# A nanobody on a CBS domain membrane protein: what the interface rewards

Target, a CBS domain containing membrane protein from Bacteroidota: MEKRRYIPAKEIMDTNVVMVDGMATAAEAVRLLKERKVDALIVEKRHEFDAYGIVVMQDLLEAVIIAGRNPAEVNLFEIMSKPLITVSSTLDIKYVAKLMVDVGIKQVPVEEGGKYLGIISIRSLVLNSDRFTT

Starting binder, a nanobody: QVQLQESGGGLVQAGGSLRLSCAASGSIFFILRMGWYRQAPGKEREFVATIEADGSTYYADSVKGRFTISRDNAKNTVYLQMNSLKPEDTAVYYCAVKPLLRGGGGGARSYWGQGTQVTVSS

Predicted structure:
């Protein structure tokens, strides 16, 4: 069995980072997720000193399906969260995966120099798993 | 494995003030979003305010300028200062939190309090 290789987060991250305004609705978010084929949206800063937010599939599941709210009347700013957990672009994906499992998150932004370069998901880690052993 | 305890509701005359509190306990690593929602009799539950981990705040238009949300991360507690109360603010107020749990179980989901009644008399 071959030894695992170092693979930095930036090599497997999804660089298709889709940005959305916090005033957008859940209905608009669902359309955007479908059209852009992503599982998370980054919510734009309101001003220079603000932080980006994130909306993931579970946020929409809870607000629209479980709570039964009209998706046209739900703004993303009320269901988003501001991530405290990011990973460096150079972090080995083994430790990215361990962090995500230990903390219980399914998406993690990849950060470099204060900017989000991409997103790593459980899906992207599993679907690229053949690269760990080559 | 998160318990929420709301307090601070009651009866108040129009123009008065109340301060709601909601303390979260359990196997909490960190709380991402904390917020308040309300539900009047015969109406849908509606958004009131949220506060993010970085202190960013968001308010429903109907409460802007009158309500202030804040949080104490050391106590895992969220507050809602309600000033200039109107009869239209009468509702059961629910806190909601989105924690990350120690041990990573269950992913980041929302937990809801049992609600506290706010009644504003004219």
């Amino acid at each position: 069995m071959e030894k695992r290789r170092y693979i930095p987060a930036k090599e497997i991250m999804d660089t298709n980072v889709v940005m959305v305004d916090g005033m957008a609705t859940a209905a608009e978010a669902v359309r955007l997720l479908k059209e852009r084929k992503v599982d998370a949206l980054i919510v734009e800063k309101r001003h220079e000193f603000d932080a980006y937010g994130i909306v993931v599939m579970q946020d929409l599941l809870e607000a629209v399906i479980i709570a039964g709210r009209n998706p046209a009347e739900v703004n993303l700013f009320e269901i988003m969260s501001k991530p405290l957990i990011t990973v460096s672009s150079t972090l080995d994906i083994k430790y990215v995966a361990k962090l995500m499992v230990d903390v219980g998150i399914k998406q993690v932004p990849v950060e470099e120099g204060g900017k989000y370069l991409g997103i790593i998901s459980i899906r992207s880690l599993v679907l690229n798993s053949d690269r760990f052993t080559t | 494995q998160v318990q929420l305890q709301e307090s601070g509701g009651g009866l108040v005359q129009a123009g008065g003030s109340l301060r709601l509190s909601c303390a979260a306990s359990g196997s909490i690593f960190f709380i991402l979003r904390m917020g308040w929602y309300r539900q009047a009799p015969g109406k849908e539950r509606e958004f009131v305010a949220t506060i993010e981990a970085d202190g960013s705040t968001y308010y429903a238009d109907s409460v802007k300028g009158r309500f202030t949300i804040s949080r104490d991360n050391a106590k895992n507690t969220v507050y809602l200062q309600m000033n200039s109360l109107k009869p239209e603010d009468t509702a059961v107020y629910y806190c909601a939190v989105k924690p990350l749990l120690r041990g990573g179980g269950g992913g980041a989901r929302s937990y809801w309090g049992q609600g506290t009644q706010v009644t504003v008399s004219s």

No protein described here was ever made or assayed; structures and binding outcomes alike are computed. Residues are numbered sequentially along each chain shown, not by an antibody scheme.

## The site

The starting nanobody sat on a surface that mixes greasy patches with charge. At its centre were the end of a target helix (Phe77, Glu78, Ile79) and the loop that follows (Met80 to Leu84). CDR1 and CDR2 covered most of this, with CDR2 also reaching the target's Arg46 and Asp50. CDR3 lay across a second helix, where Lys98 formed a salt bridge with the target's Asp59 and Ser110 met Glu62, while Leu100 packed against Val103. Each variant below changed the running best, which at first was this starting design.

## CDR1, CDR2 and the far end of CDR3

The first variant combined Phe30Leu and Leu32Asp in CDR1 with Gly104Val in CDR3. Phe30 had packed on the target's Leu84 and Leu32 on Ser81, while Gly104 made only light contact around Val101 to Gly104. In terms of binding the target, the three mutations together presumably made the binder far inferior to the running best. The model gave no reliable placement for the new side chains, so the contacts cannot say which mutation did the harm. All three were dropped.

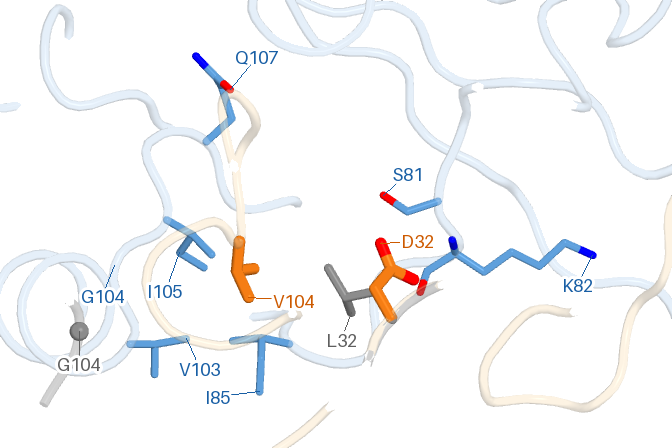
Close-up of Gly104Val and Leu32Asp laid onto the earlier design's pose, with old side chains gray, new ones orange, and the target's Ser81, Lys82, Ile85, Val103, Gly104, Ile105 and Gln107 blue. In every panel, a dashed line is a polar contact in that particular model; the discussion ignores those that don't recur across predictions.

The next variant was Glu52Asp, in CDR2. Glu52 had packed on the target's Ser81 and Lys82, and its side chain hydrogen-bonded to the backbone of Lys82. Swapping in Glu52Asp was predicted to leave a weaker binder of the target, and Glu52 stayed. The new residue's position was uncertain. Aspartate keeps the charge but is shorter, so reach may have been the problem.

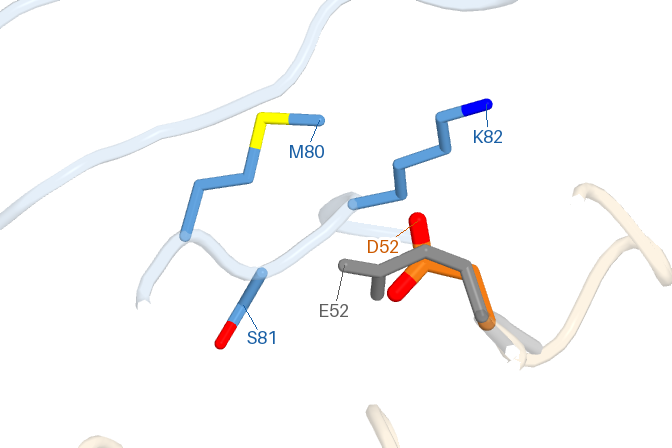
Close-up of Glu52Asp with the target's Met80, Ser81 and Lys82.

Ser110Lys changed the end of CDR3. Ser110 had hydrogen-bonded to the target's Glu62 through both its backbone and its side chain. The thing to know about Ser110Lys is that it was predicted to weaken the interaction severely, and it was not kept. Opposite charges might have been expected to help here, but no dependable pose emerged to show where the lysine went. Its greater bulk may have cost more than its charge could return.

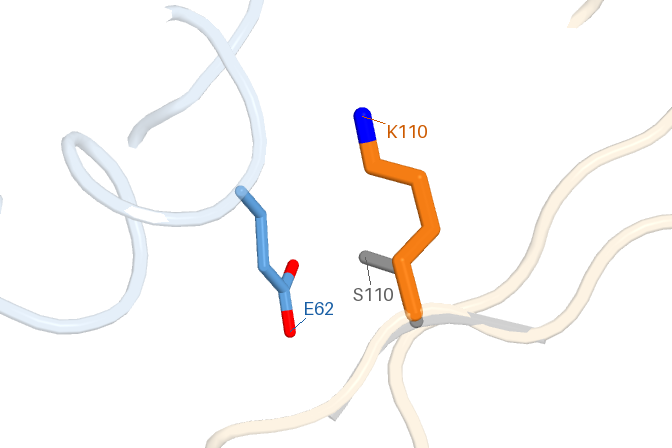
Close-up of Ser110Lys laid onto the earlier design's pose, with the target's Glu62.

## Positions 33 and 32 in CDR1

Arg33Lys came next. Arg33 had packed on the target's Ile79, and its side chain hydrogen-bonded to the backbone of Ile79 and Met80. The Arg33Lys variant was a keeper, predicted to bind the target better, and Lys33 was carried forward. The lysine hydrogen-bonded to the backbone of Phe77, Glu78 and Met80. Elsewhere, the binder's Tyr37 exchanged a hydrogen bond to the backbone of Glu78 for packing on that residue, and Glu52 and Asp54 each lost some packing. Both side chains are positively charged, and the contacts do not clearly explain the gain.

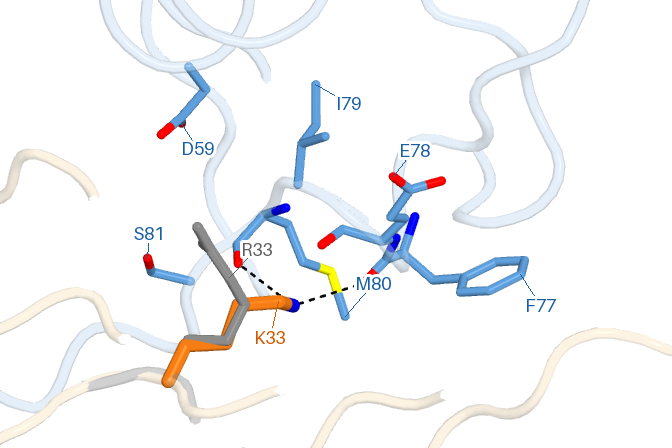
Close-up of Arg33Lys with the target's Asp59, Phe77, Glu78, Ile79, Met80 and Ser81.

Leu32Asp was then tried by itself on the Lys33 background. Leu32 now touched the target's Ser81 only lightly. Against the target, the Leu32Asp form was predicted to perform worse than the running best, so Leu32 remained. This happened although Asp32 hydrogen-bonded to Ser81, and although Ala53 and Ser56 of the binder gained packing on Leu84 and Lys82. Lys33 lost its hydrogen bond to the backbone of Glu78. Burying a charge where a greasy side chain had been probably cost more than the new bond repaid.

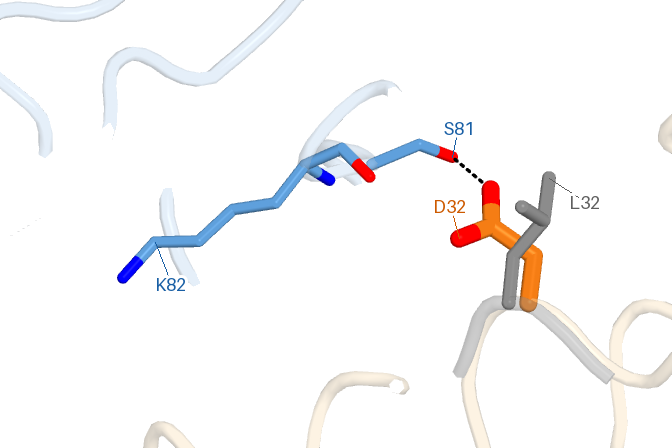
Close-up of Leu32Asp with the target's Ser81 and Lys82.

## The loop tips and the body of CDR3

One variant changed all three loops: Phe30Asn, Asp54Tyr and Gly107Phe. In the running best, Phe30 had no steady contact, Asp54 sat near the target's Asp50, a like charge, and Gly107 brushed Gly104. The triple variant's grip on the target was predicted to be far looser than before, and it was set aside. None of the three new residues had a trustworthy position. Removing the like charge near Asp50 did not rescue the combination, but the separate effects remain unknown.

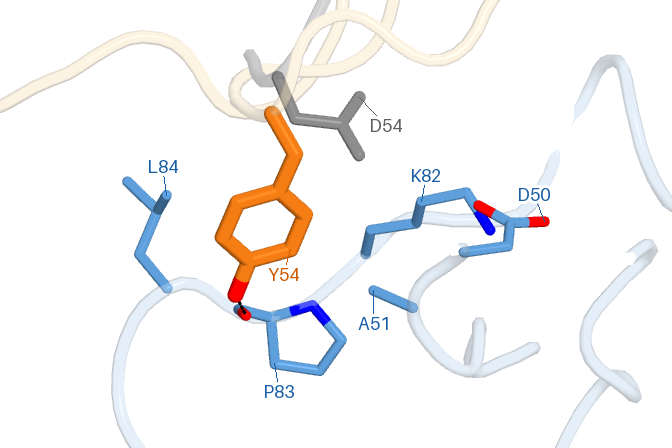
Close-up of Asp54Tyr with the target's Asp50, Ala51, Lys82, Pro83 and Leu84.

Ala53Gly, Leu100Ser and Gly104Ile were also made together. Ala53 had no steady contact, Leu100 lightly touched the target's Val103, and Gly104 grazed Val101, Asp102 and Gly104. In terms of binding the target, this set presumably made the binder inferior to the running best, and it was discarded. None of the replacements held a steady contact. Exchanging leucine for small, polar serine near a valine may have contributed, though nothing here isolates it.

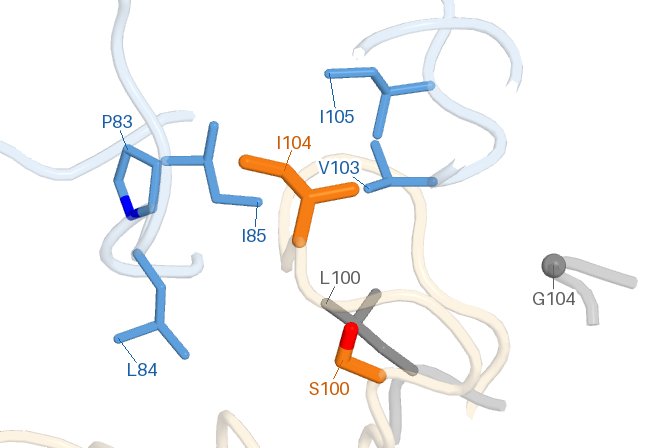
Close-up of Gly104Ile and Leu100Ser, the old binder laid onto the new pose, with the target's Pro83, Leu84, Ile85, Val103 and Ile105.

Ala108Trp placed a large aromatic residue in CDR3, where Ala108 had only brushed the target's Gln58 and Gly104. Swapping in Ala108Trp was predicted to leave the nanobody a weaker binder, so Ala108 was retained. The tryptophan made only light contact with Gln58, Asp59 and Glu62. So much added surface with so little packing is a plausible reason for the loss.

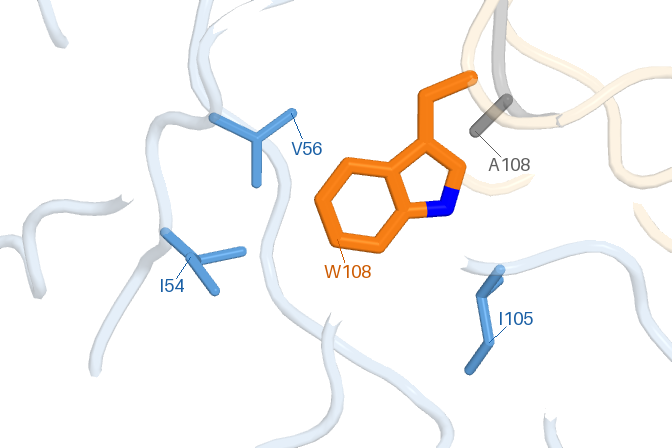
Close-up of Ala108Trp with the target's Ile54, Val56 and Ile105.

Ser110Tyr returned to the residue that hydrogen-bonded twice to the target's Glu62. The thing to know about Ser110Tyr is that it was expected to weaken the interaction, and Ser110 was kept. Tyr110 instead hydrogen-bonded to the backbone of Glu78, while the neighbouring Ala108 and Arg109 packed on Gln58 and Glu62. The larger side chain probably could not occupy serine's place, and the new contacts did not make up for the lost pair of hydrogen bonds.

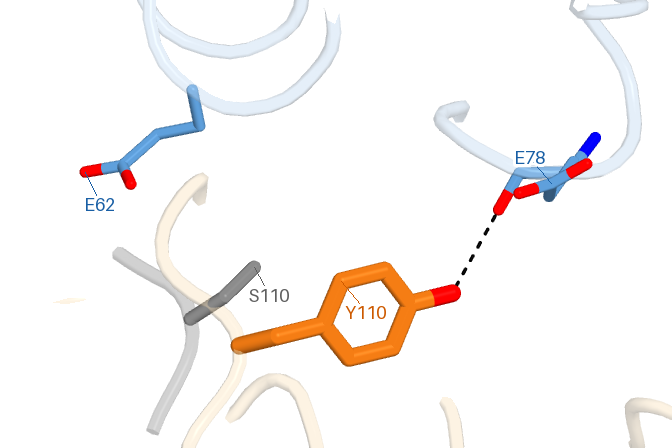
Close-up of Ser110Tyr with the target's Glu62 and Glu78.

## CDR2 and its neighbours

Thr50Met lay at the start of CDR2, where Thr50 lightly touched the target's Phe77 and Glu78. The Thr50Met variant was one to drop, predicted to bind the target far worse. Met50 packed on Glu78, but Tyr37 lost its own packing there and Glu52 lost its hydrogen bond to the backbone of Lys82. A bigger, greasy side chain beside an acidic one is a poor match, and it may have crowded its neighbours.

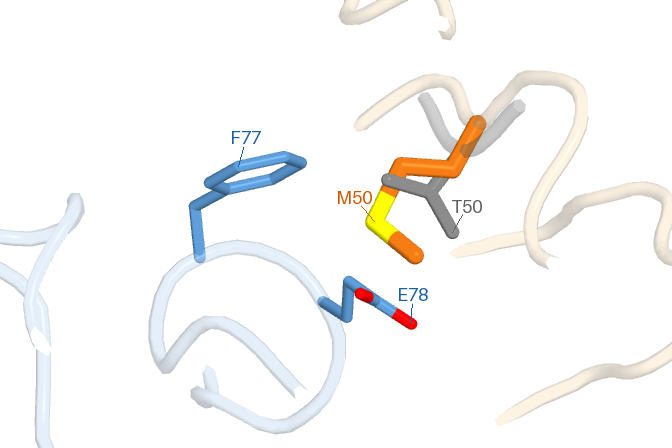
Close-up of Thr50Met with the target's Phe77 and Glu78.

Phe30Ser, Glu52Lys and Tyr58Leu were then combined. Phe30 had no steady contact; Glu52 packed on the target's Lys82 and hydrogen-bonded to its backbone; Tyr58 packed on Arg46, Phe77 and Met80. Against the target, this triple form was predicted to perform far worse than the running best, and none of it was kept. No new residue was placed with confidence. A lysine facing Lys82 would bring like charges together, and leucine gives up an aromatic ring, but the two effects cannot be separated.

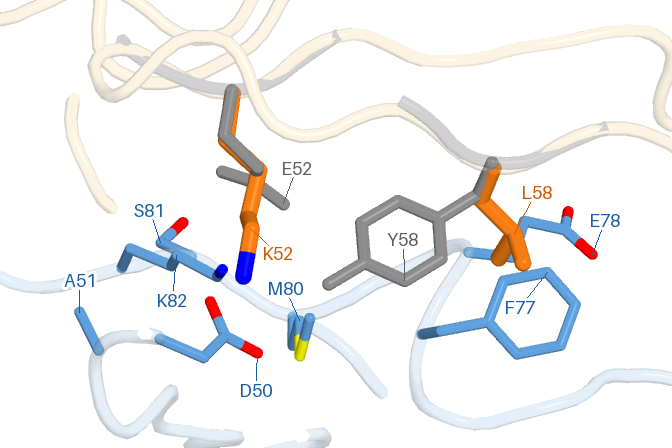
Close-up of Tyr58Leu and Glu52Lys laid onto the earlier design's pose, with the target's Asp50, Ala51, Phe77, Glu78, Met80, Ser81 and Lys82.

Another variant joined Glu52Trp and Tyr58Phe in CDR2 with Ala108Trp in CDR3. The old residues at 52 and 58 had the contacts just described, and Ala108 still only brushed Gln58 and Gly104. The triple variant's grip on the target was predicted to be tighter than before, and all three mutations were carried forward. Trp52 packed on Phe77, Met80, Ser81 and Lys82, and its side chain hydrogen-bonded to the backbone of Met80. Phe58 packed on Met23, Asn75 and Phe77. Trp108 now packed on Ile54, Val56, Gln58, Ser81 and Ile105, with hydrogen bonds to Gln58 and Asp59. The added aromatic surface against greasy target residues probably helped, but the gain belongs to the set.

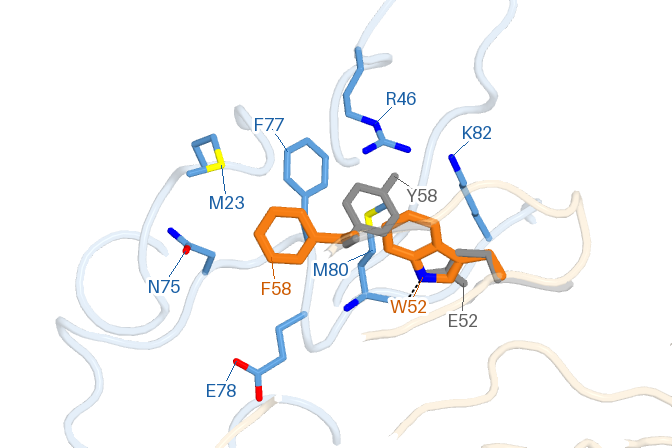
Close-up of Tyr58Phe and Glu52Trp with the target's Met23, Arg46, Asn75, Phe77, Glu78, Met80 and Lys82.

## Leu100 in CDR3 and Ser56 in CDR2

Leu100Phe changed a CDR3 residue that packed on the target's Val103. In terms of binding the target, Leu100Phe presumably made the binder far inferior to the running best, and Leu100 was kept. The phenylalanine had no dependable pose. Since it is also greasy, its larger size is the likelier difficulty.

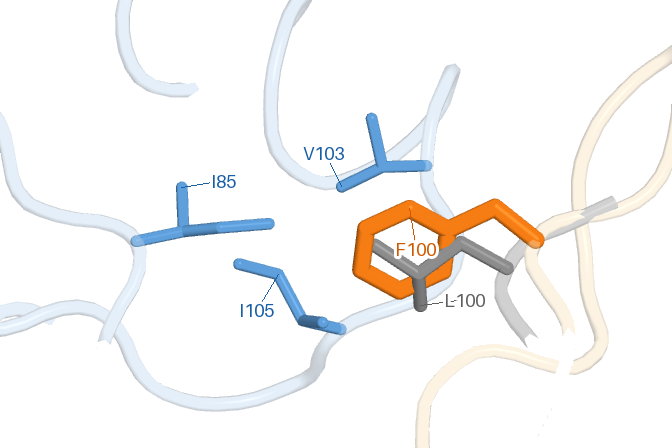
Close-up of Leu100Phe with the target's Ile85, Val103 and Ile105.

Ser56Gly removed a CDR2 side chain that hydrogen-bonded to the target's Lys82. Swapping in Ser56Gly was predicted to leave a stronger binder of the target, and Gly56 joined the running best. Gly56 itself only grazed Arg46. Around it, Trp52 gained packing on Arg46 but lost it on Ser81, and Ala53 formed a backbone-to-backbone hydrogen bond with Lys82. The smaller residue may have given its neighbours room to settle.

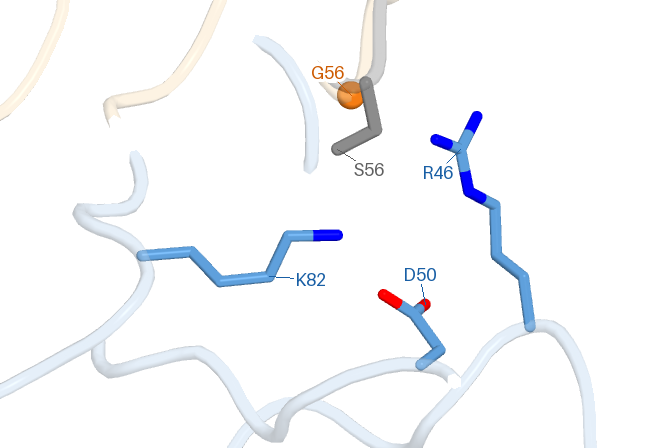
Close-up of Ser56Gly with the target's Arg46, Asp50 and Lys82.

## CDR1 against the new background

Leu32Met, Thr57Ile and Ser110Asn were made together. Leu32 packed on the target's Ser81, Thr57 hydrogen-bonded to Arg46 through its backbone, and Ser110 kept its two hydrogen bonds to Glu62. The thing to know about this trio is that it was predicted to weaken the interaction greatly; it was rejected. Yet Ile57 and Asn110 preserved the hydrogen bonds of the residues they replaced, and Lys98 gained two, to the backbone of Ile79 and to Ser81. Met32 touched Ser81 only lightly, and Trp52 lost its packing on Arg46. These changes hardly explain so large a drop.

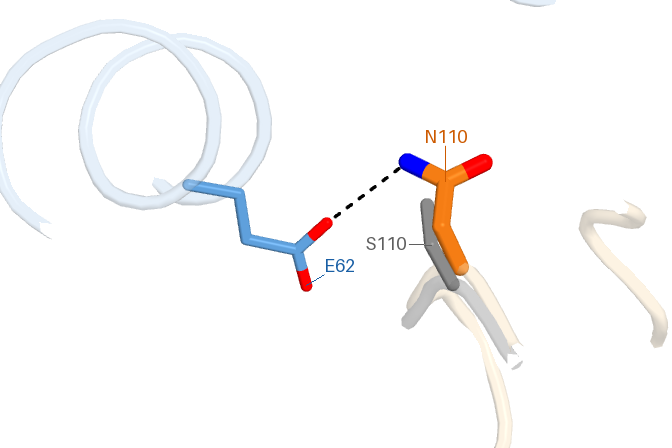
Close-up of Ser110Asn with the target's Glu62.

Lys33Arg restored the original residue at position 33. Lys33 packed on the target's Ile79, and its side chain hydrogen-bonded to the backbone of Glu78 and Ile79. The Lys33Arg variant was predicted to bring no real gain or loss, and Lys33 stayed. Arg33 still packed on Ile79 and hydrogen-bonded to the backbone of Met80, while Trp52 gained a hydrogen bond to the backbone of Phe77. With the positive charge retained, the two residues seem interchangeable in this background.

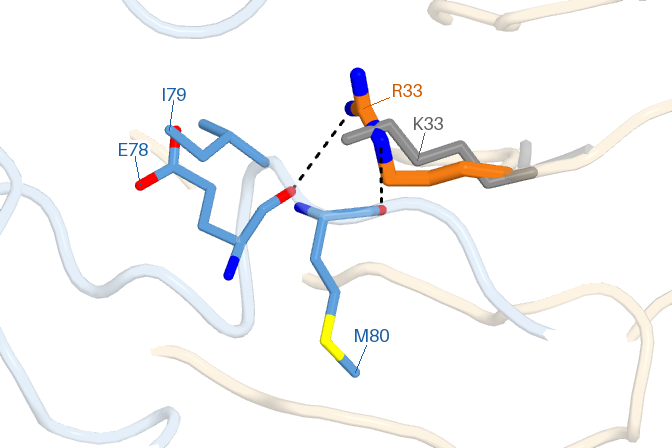
Close-up of Lys33Arg with the target's Glu78, Ile79 and Met80.

Leu32Asp was tested once more, now that Leu32 packed on Ser81 beneath a rebuilt CDR2. Against the target, the Leu32Asp form was again predicted to perform worse than the running best, and it was not adopted. Asp32 both packed on and hydrogen-bonded to Ser81. However, Phe29 lost its packing on Val103, Trp52 its packing on Arg46, and Ala53 its backbone hydrogen bond with Lys82. As before, a charge seems ill suited to this spot.

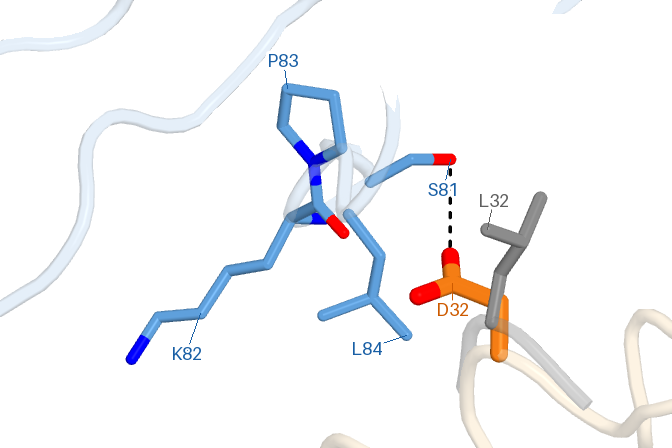
Close-up of Leu32Asp with the target's Ser81, Lys82, Pro83 and Leu84.

## Position 52, at the heart of CDR2

Trp52Phe replaced one aromatic residue with a smaller one. Trp52 packed on the target's Arg46, Phe77, Met80 and Lys82, and its side chain hydrogen-bonded to the backbone of Met80. The Trp52Phe variant's grip on the target was predicted to be looser than before, so Trp52 was kept. Phe52 packed only on Met80 and Lys82. Its ring is smaller and cannot form the hydrogen bond, which fits the loss.

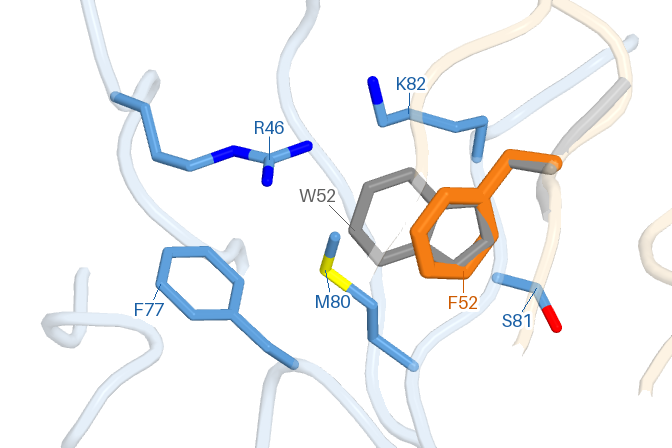
Close-up of Trp52Phe with the target's Arg46, Phe77, Met80, Ser81 and Lys82.

## The final design

The overall best was the running best that carried Arg33Lys, Glu52Trp, Ser56Gly, Tyr58Phe and Ala108Trp. It was predicted to bind far better than the starting nanobody, with a confidently modelled interface.

Final binder: QVQLQESGGGLVQAGGSLRLSCAASGSIFFILKMGWYRQAPGKEREFVATIWADGGTFYADSVKGRFTISRDNAKNTVYLQMNSLKPEDTAVYYCAVKPLLRGGGGGWRSYWGQGTQVTVSS

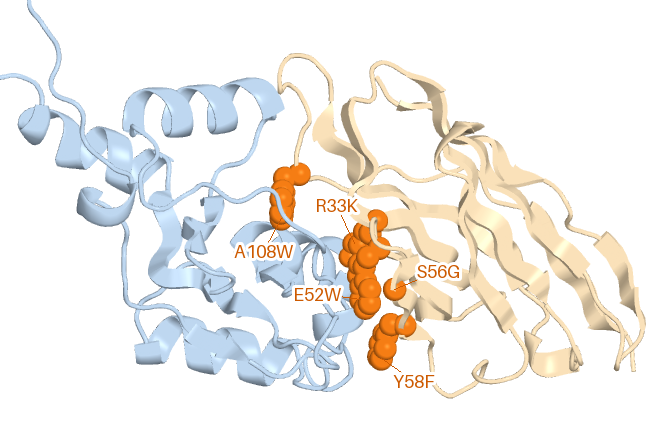
The whole final complex, with the target pale blue, the binder pale orange, and the side chains that differ from the start shown as orange spheres.

## What this target wants from a binder

The predictions favor broad aromatic packing over the target's Phe77 and Met80, supported by hydrogen bonds to the backbone nearby. Position 52 is the clearest case: tryptophan outperformed phenylalanine when only that residue changed. Phenylalanine at 58 and tryptophan at 108 look useful beside it, but they arrived together with Trp52. Tryptophan at 108 was predicted to hurt when introduced alone, so its value appears to depend on its surroundings.

Position 33 wants a positively charged side chain that can reach the backbone around Phe77 to Met80. Lysine was favored in the starting background, but arginine did equally well later. Position 32 should stay leucine: aspartate lost in two backgrounds despite bonding to Ser81. Position 100 also favors leucine, and phenylalanine there was strongly disfavored.

Small residues matter as well. Glycine is favored at 56, threonine over methionine at 50, and serine at 110, beside the target's Glu62. Lysine and tyrosine both lost at 110, while asparagine was tried only in company and remains unresolved. Lys98, paired with the target's Asp59, was never varied, but there is no evident reason to disturb it.

What to avoid, then, is charge in place of Leu32, extra bulk at 50, 100 or 110, and trust in a single new hydrogen bond to offset lost packing. Changes at 30, 53, 54, 57, 104 and 107 were only ever tried in groups, so the predictions give no separate verdict on them.